Client: The target is the Orange domain-containing protein from Ligilactobacillus hayakitensis.

Target sequence: MEGIRLNDEKYDKMVKRILENLQPYFKLQKINTIYSIQVVDNPYQKKYNFFFVIAKKKQRTRSIPIGILHDYRMEALEELCHQLKQKVDFTLRFENFEAQTWDDGRKIYDI

Starting binder: MPELTDEELEESAAALFLAELGVEPKVTLDPERRTVTVESAKVRIRVWPIPDDNAPLDVEYEEI

This is the structural model for those sequences.
């Protein structure tokens, strides 16, 4: 079995869903607005939560939940985030990963 | 984006708590008010969707 996990179909659909969920809140002509995607590790329920974060000057930061990755493996997260980053210019920020690393030992930095 | 289900709201609130505090959340939903309380021994947050927008979440932080 394990030769095809794949997951290509799953990741493609999840990336599309994340983009569809953030689209109503993204405006191309917004001055003083910073967009990012926040990825949060939930080790208690074994999933990763994705938020679209909108930070405007002198306003409260807003978080929109845009997806959840239930495949709780660092390889799955890395592949999903790689595919997502190919489609967006937003920084992906990683929260609550503490001392975790990618499978090859690299530290998890914002991308 | 469709309105968040009660389960999605709970999951989102727990994640926001984890992002801020990094400790195991204790989650309680008030389905009539669409408000989730997430707490630990010293800290409570309350999370609810902003009216009229369906998905952006508002958060209130309190030390207890």
């Amino acid at each position: 079995m394990e030769g095809i996990r794949l997951n290509d179909e799953k990741y493609d659909k999840m990336v599309k869903r994340i983009l569809e969920n953030l689209q109503p809140y993204f405006k191309l002509q917004k001055i003083n607005t910073i967009y990012s995607i926040q990825v949060v590790d939930n080790p208690y329920q074994k999933k990763y939560n994705f938020f679209f974060v909108i930070a405007k000057k002198k306003q409260r930061t807003r978080s929109i939940p845009i997806g959840i990755l239930h495949d709780y493996r660092m390889e799955a997260l890395e592949e999903l985030c790689h595919q997502l980053k190919q489609k967006v210019d937003f920084t992906l920020r990683f929260e609550n990963f503490e001392a975790q690393t990618w499978d090859d030992g690299r530290k998890i930095y914002d991308i | 984006m469709p309105e968040l289900t009660d389960e999605e709201l709970e999951e989102s609130a727990a994640a926001l708590f984890l992002a801020e505090l990094g400790v195991e959340p204790k989650v309680t939903l008030d389905p009539e008010r669409r408000t989730v309380t997430v707490e630990s021994a010293k800290v409570r947050i309350r999370v609810w969707p902003i009216p009229d927008d369906n998905a952006p979440l508002d958060v209130e932080y309190e030390e207890i």

Consultant: Every structure and outcome here is a model's prediction, not an experimental measurement.

Client: Does Glu11Arg/Ser12Thr in the binder strengthen or weaken the complex?

Consultant: It is predicted to weaken it greatly. In the parent's first helix, Glu11 forms a salt bridge with target Lys47, and Ser12 rests against target Phe51 and Pro65. The variant has no reliable placement. Arginine may repel Lys47, but the two mutations cannot be judged separately.

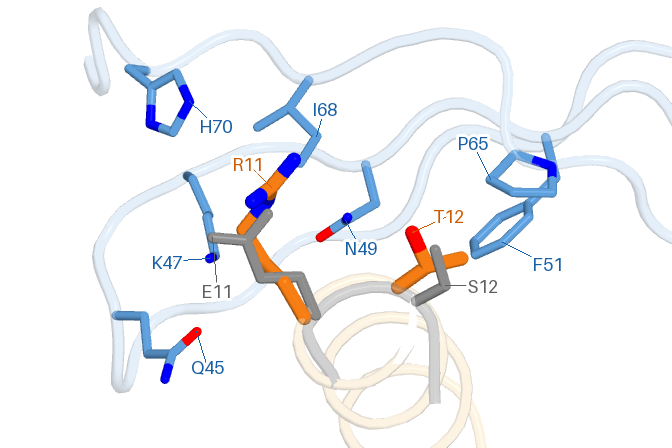
Glu11Arg/Ser12Thr overlaid on the parent's pose near target Lys47, Phe51 and Pro65, with old side chains gray, new ones orange and target residues blue. The close-ups each come from a single predicted structure, whose polar contacts are dashed; only those that persist from model to model count as bonds in the text.

Client: Should Ala14Arg bind worse than the parent?

Consultant: Yes, it is expected to. Helical Ala14 has no lasting target contact, and with arginine the docking becomes uncertain, so contacts offer no explanation.

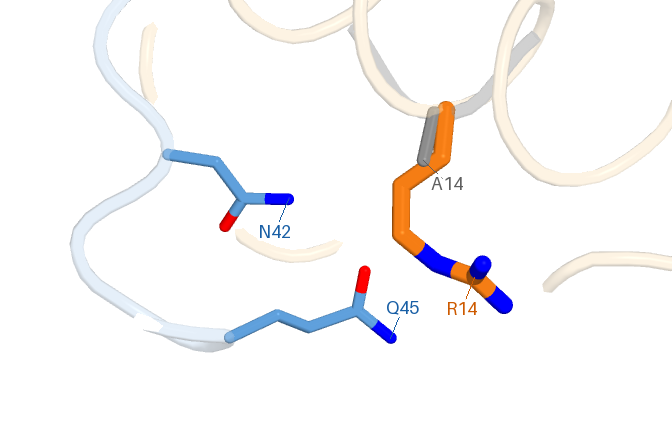
Ala14Arg beside target Asn42 and Gln45.

Client: Claim: Lys42Thr/Pro56Val is a better binder. Agree or disagree?

Consultant: Agree, it is predicted to bind far better and becomes the parent. Binder loop position 42 stays off the target. Val56, also in a loop, keeps proline's packing on target Tyr25 and Ile64 and adds Arg62. Binder Met1 gains target Ile64, and binder Asp58 gains Arg62. Valine may fit this surface better, though neither mutation appears alone.

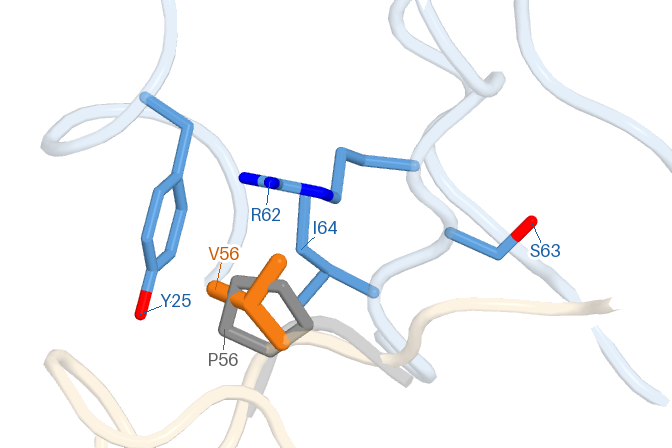
Pro56Val among target Tyr25, Arg62 and Ile64.

Client: Would Ile50Leu strengthen the grip?

Consultant: No, the modelled grip weakens. Either side chain at this loop position touches target Arg62, but binder Asp58 loses its packing on target Arg60 and Arg62. Shifting the branch point may disturb that cluster.

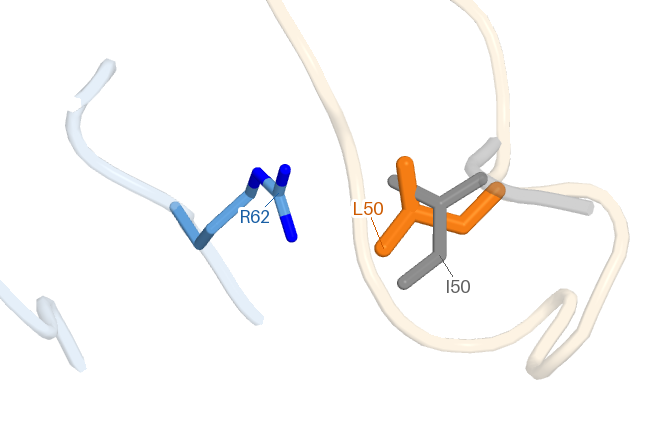
Ile50Leu next to target Arg62.

Client: Is the Ala19Ile version a better binder?

Consultant: No, a much poorer one by prediction. Both residues sit against target Val40 and Glu95, while binder Asp58 loses its packing on target Arg60. I infer that the helix lies too close here to accommodate isoleucine comfortably.

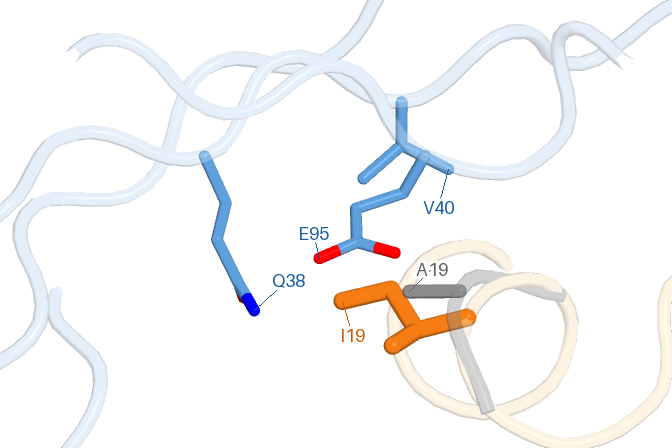
Ala19Ile facing target Val40 and Glu95.

Client: Weaker or stronger with Leu18Met?

Consultant: Much weaker, as computed. Methionine keeps leucine's contacts from the helix to target Asn42 and Tyr44, and binder Glu11 even gains a hydrogen bond to target Asn49. The contacts don't explain the drop, though a flexible side chain may pack less firmly.

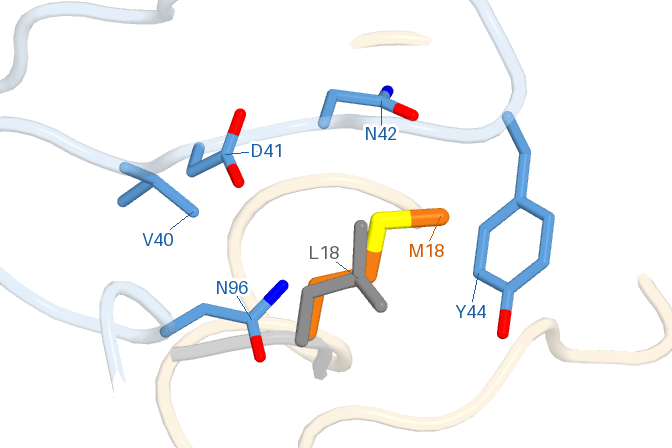
Leu18Met near target Asn42 and Tyr44.

Client: Does Leu18Val/Leu57Phe strengthen or weaken the complex?

Consultant: The model has it weakening sharply. Val18 keeps target Tyr44 but trades Asn42 for Asn96. On the binder's fourth strand, Phe57 retains the backbone hydrogen bond to target Ser63 and packing on Pro65, adding packing on Phe51 and Ser63. Binder Met1 loses target Ile64. Valine could be too short, phenylalanine too bulky, or both.

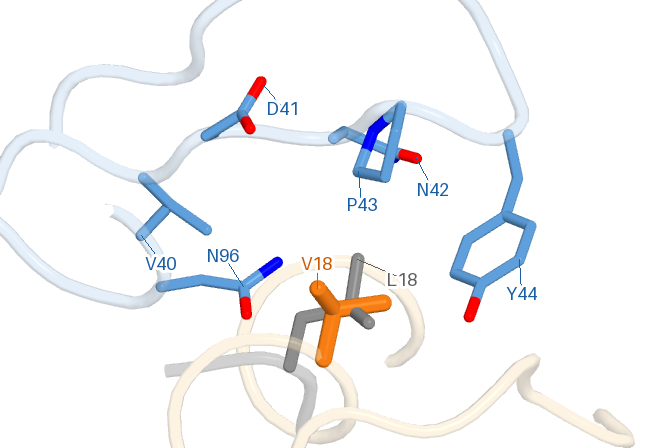
Leu18Val near target Asn42, Tyr44 and Asn96.

Client: Should Glu11Tyr/Asp58Gln bind worse than the parent?

Consultant: Yes, far worse in the prediction. Tyr11 touches target Gln45 in place of the salt bridge to Lys47. On the fourth strand, Gln58 still packs against target Arg60 but lacks aspartate's salt bridges to Arg60 and Arg62. Losing acids opposite these basic residues probably hurts, though each mutation's share is unknown.

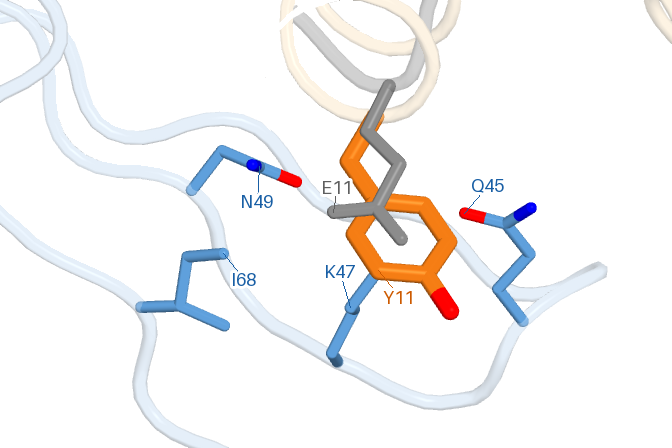
Glu11Tyr near target Gln45 and Lys47.

Client: Claim: Asp53Ala improves on the parent. Agree?

Consultant: Disagree; it is expected to bind worse. From its loop, Asp53 hydrogen-bonds to target Tyr25 and packs against it. Alanine does neither, which suggests the polar contact is useful.

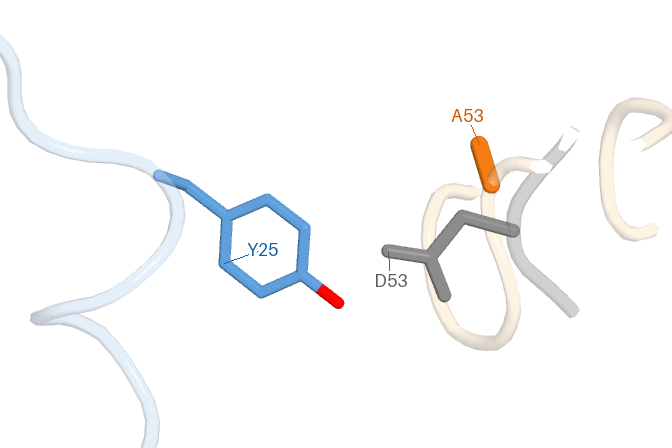
Asp53Ala beside target Tyr25.

Client: Would Glu62Arg strengthen the grip?

Consultant: No, predicted binding stays roughly where it was, and the parent stands. This position on the binder's fourth strand makes no consistent target contact with either charge.

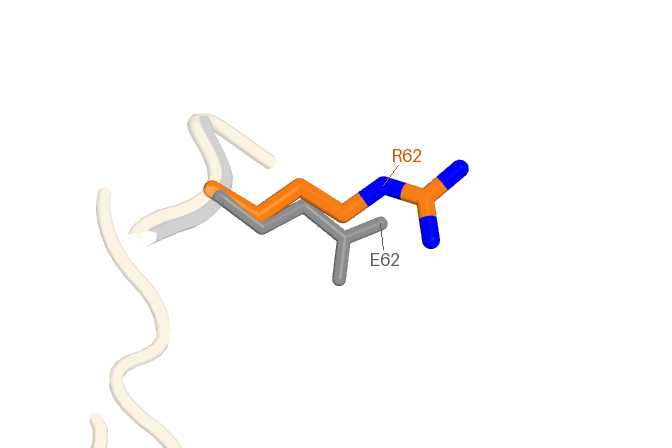
Glu62Arg, with no target residue close enough to draw.

Client: Is the Ala14Arg/Leu18Ile version a better binder?

Consultant: Yes, it is predicted to be better and becomes the parent. Arg14 only grazes target Asn42 and Gln45. Ile18 keeps Asn42 and Tyr44 and adds target Val40 and Asn96, while the backbone hydrogen bond to Tyr44 passes from binder Glu24 to Gly22. Isoleucine's broader packing is a plausible cause, since Ala14Arg alone fares worse, but that is on an earlier parent and Leu18Ile is not isolated.

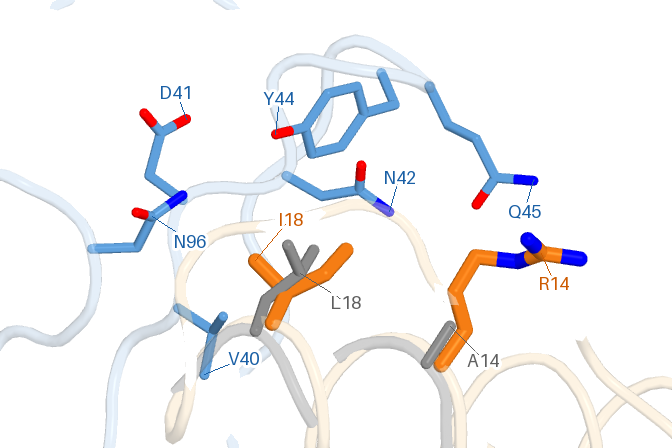
Ala14Arg/Leu18Ile near target Val40, Asn42, Tyr44, Gln45 and Asn96.

Client: Weaker or stronger with Ile18Glu?

Consultant: Far weaker, by prediction. Isoleucine's fit against target Val40, Asn42, Tyr44 and Asn96 gives way to a complex with no dependable pose. Burying a charge against valine and an aromatic ring is probably costly.

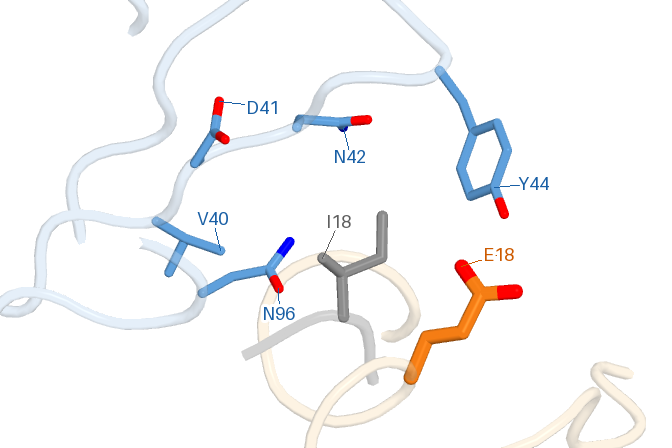
Ile18Glu among target Val40, Asn42, Tyr44 and Asn96.

Client: Does Gly22His strengthen or weaken the complex?

Consultant: Neither, in the model, so glycine stays. His22 in this loop touches target Asn96 and hydrogen-bonds to target Glu98, while the backbone bond to Tyr44 returns to binder Glu24. The exchange seems to balance out.

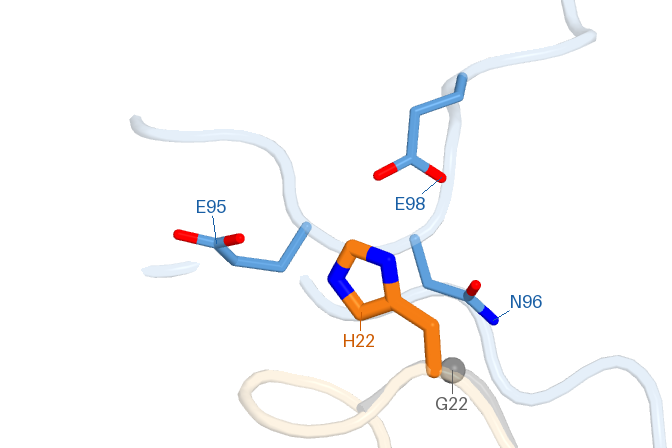
Gly22His near target Asn96 and Glu98.

Client: Should Glu11Phe bind worse than the parent?

Consultant: Yes, it is computed to bind far worse. The ring packs against target Gln45, Lys47, Asn49 and Ile68, but cannot make glutamate's salt bridge to Lys47 or hydrogen bond to Asn49. Binder Ile18 also loses target Val40. Like the arginine and tyrosine variants, this suggests the site needs an acid.

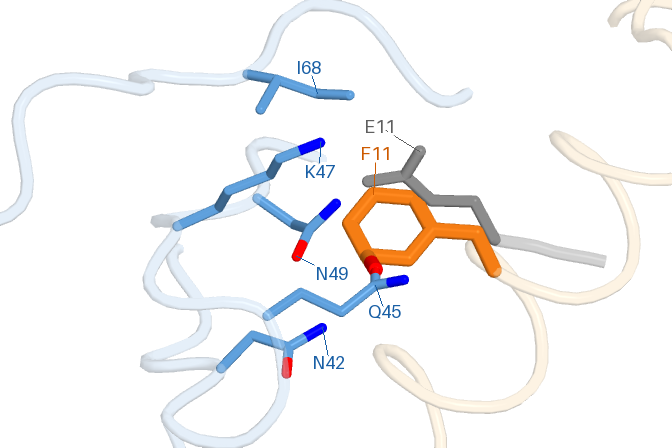
Glu11Phe near target Gln45, Lys47, Asn49 and Ile68.

Client: Claim: Leu57Ala is a better binder. Agree?

Consultant: Disagree; predicted binding is far worse. Leucine packs on target Pro65 and pairs its backbone with Ser63, whereas alanine merely brushes target Thr61. Binder Val56 takes over the Ser63 bond, and binder Asp53 swaps its hydrogen bond to Tyr25 for a salt bridge to target Arg62. Val56 also leaves Tyr25, and binder Met1 leaves target Asn21. Leucine's side chain apparently holds the strand in register.

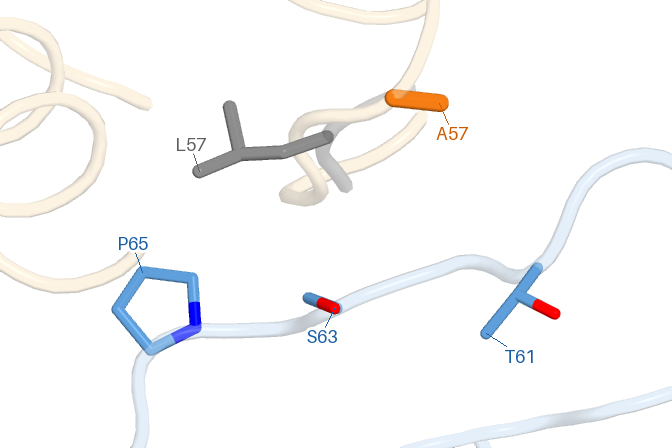
Leu57Ala near target Thr61, Ser63 and Pro65.

Client: Would Asn54Gly strengthen the grip?

Consultant: Yes, it is predicted to, and it is kept. Neither residue steadily touches the target, so contacts don't explain the gain. Glycine may ease the turn between binder Asp53 and Val56.

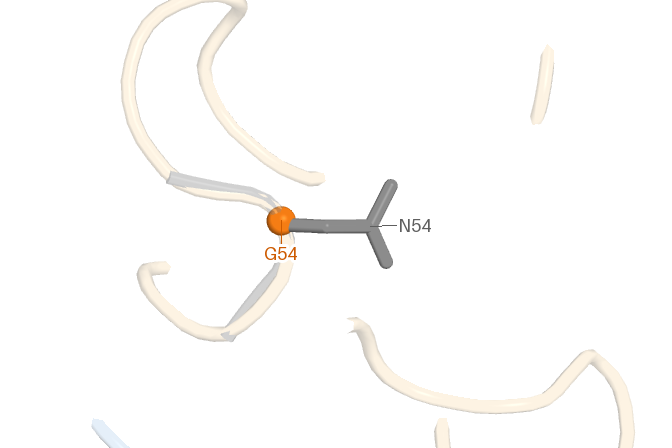
Asn54Gly, with no target residue close enough to draw.

Client: Which design is best overall?

Consultant: The one carrying Ala14Arg/Leu18Ile/Lys42Thr/Asn54Gly/Pro56Val. It has a confidently modelled interface and is predicted to bind far better than the starting design.

Final binder: MPELTDEELEESARALFIAELGVEPKVTLDPERRTVTVESATVRIRVWPIPDDGAVLDVEYEEI

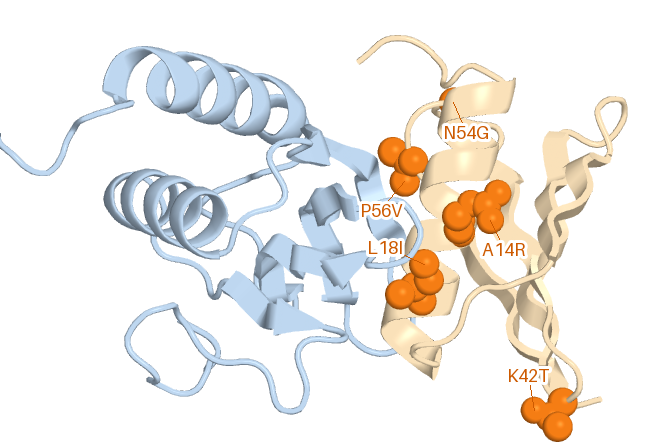
The final complex, with target pale blue, binder pale orange and side chains that differ from the start as orange spheres.

Client: What does this target want from a binder?

Consultant: The predictions favor a helix lying across the target's sheet, with binder Ser12, Ala15 and Leu16 against target Phe51. That helix does best with glutamate at 11 for target Lys47 and Asn49, a small residue at 19 against Val40, and a branched hydrophobic residue at 18 beside Tyr44, with isoleucine in the best design.

They also favor a binder strand paired with target Ser63, anchored by Leu57 on Pro65. Nearby, the preferred arrangement has binder Val56 against target Tyr25 and Ile64, Asp53 hydrogen-bonded to Tyr25, Ile50 and Asp58 meeting target Arg62, and glycine at 54.

In the binder, they argue against aromatic or positive residues at 11, glutamate or methionine at 18, extra bulk at 19, leucine at 50, and alanine at 53 or 57. Positions 22 and 62 tolerate the changes tried, and added contacts alone are no assurance of better predicted binding.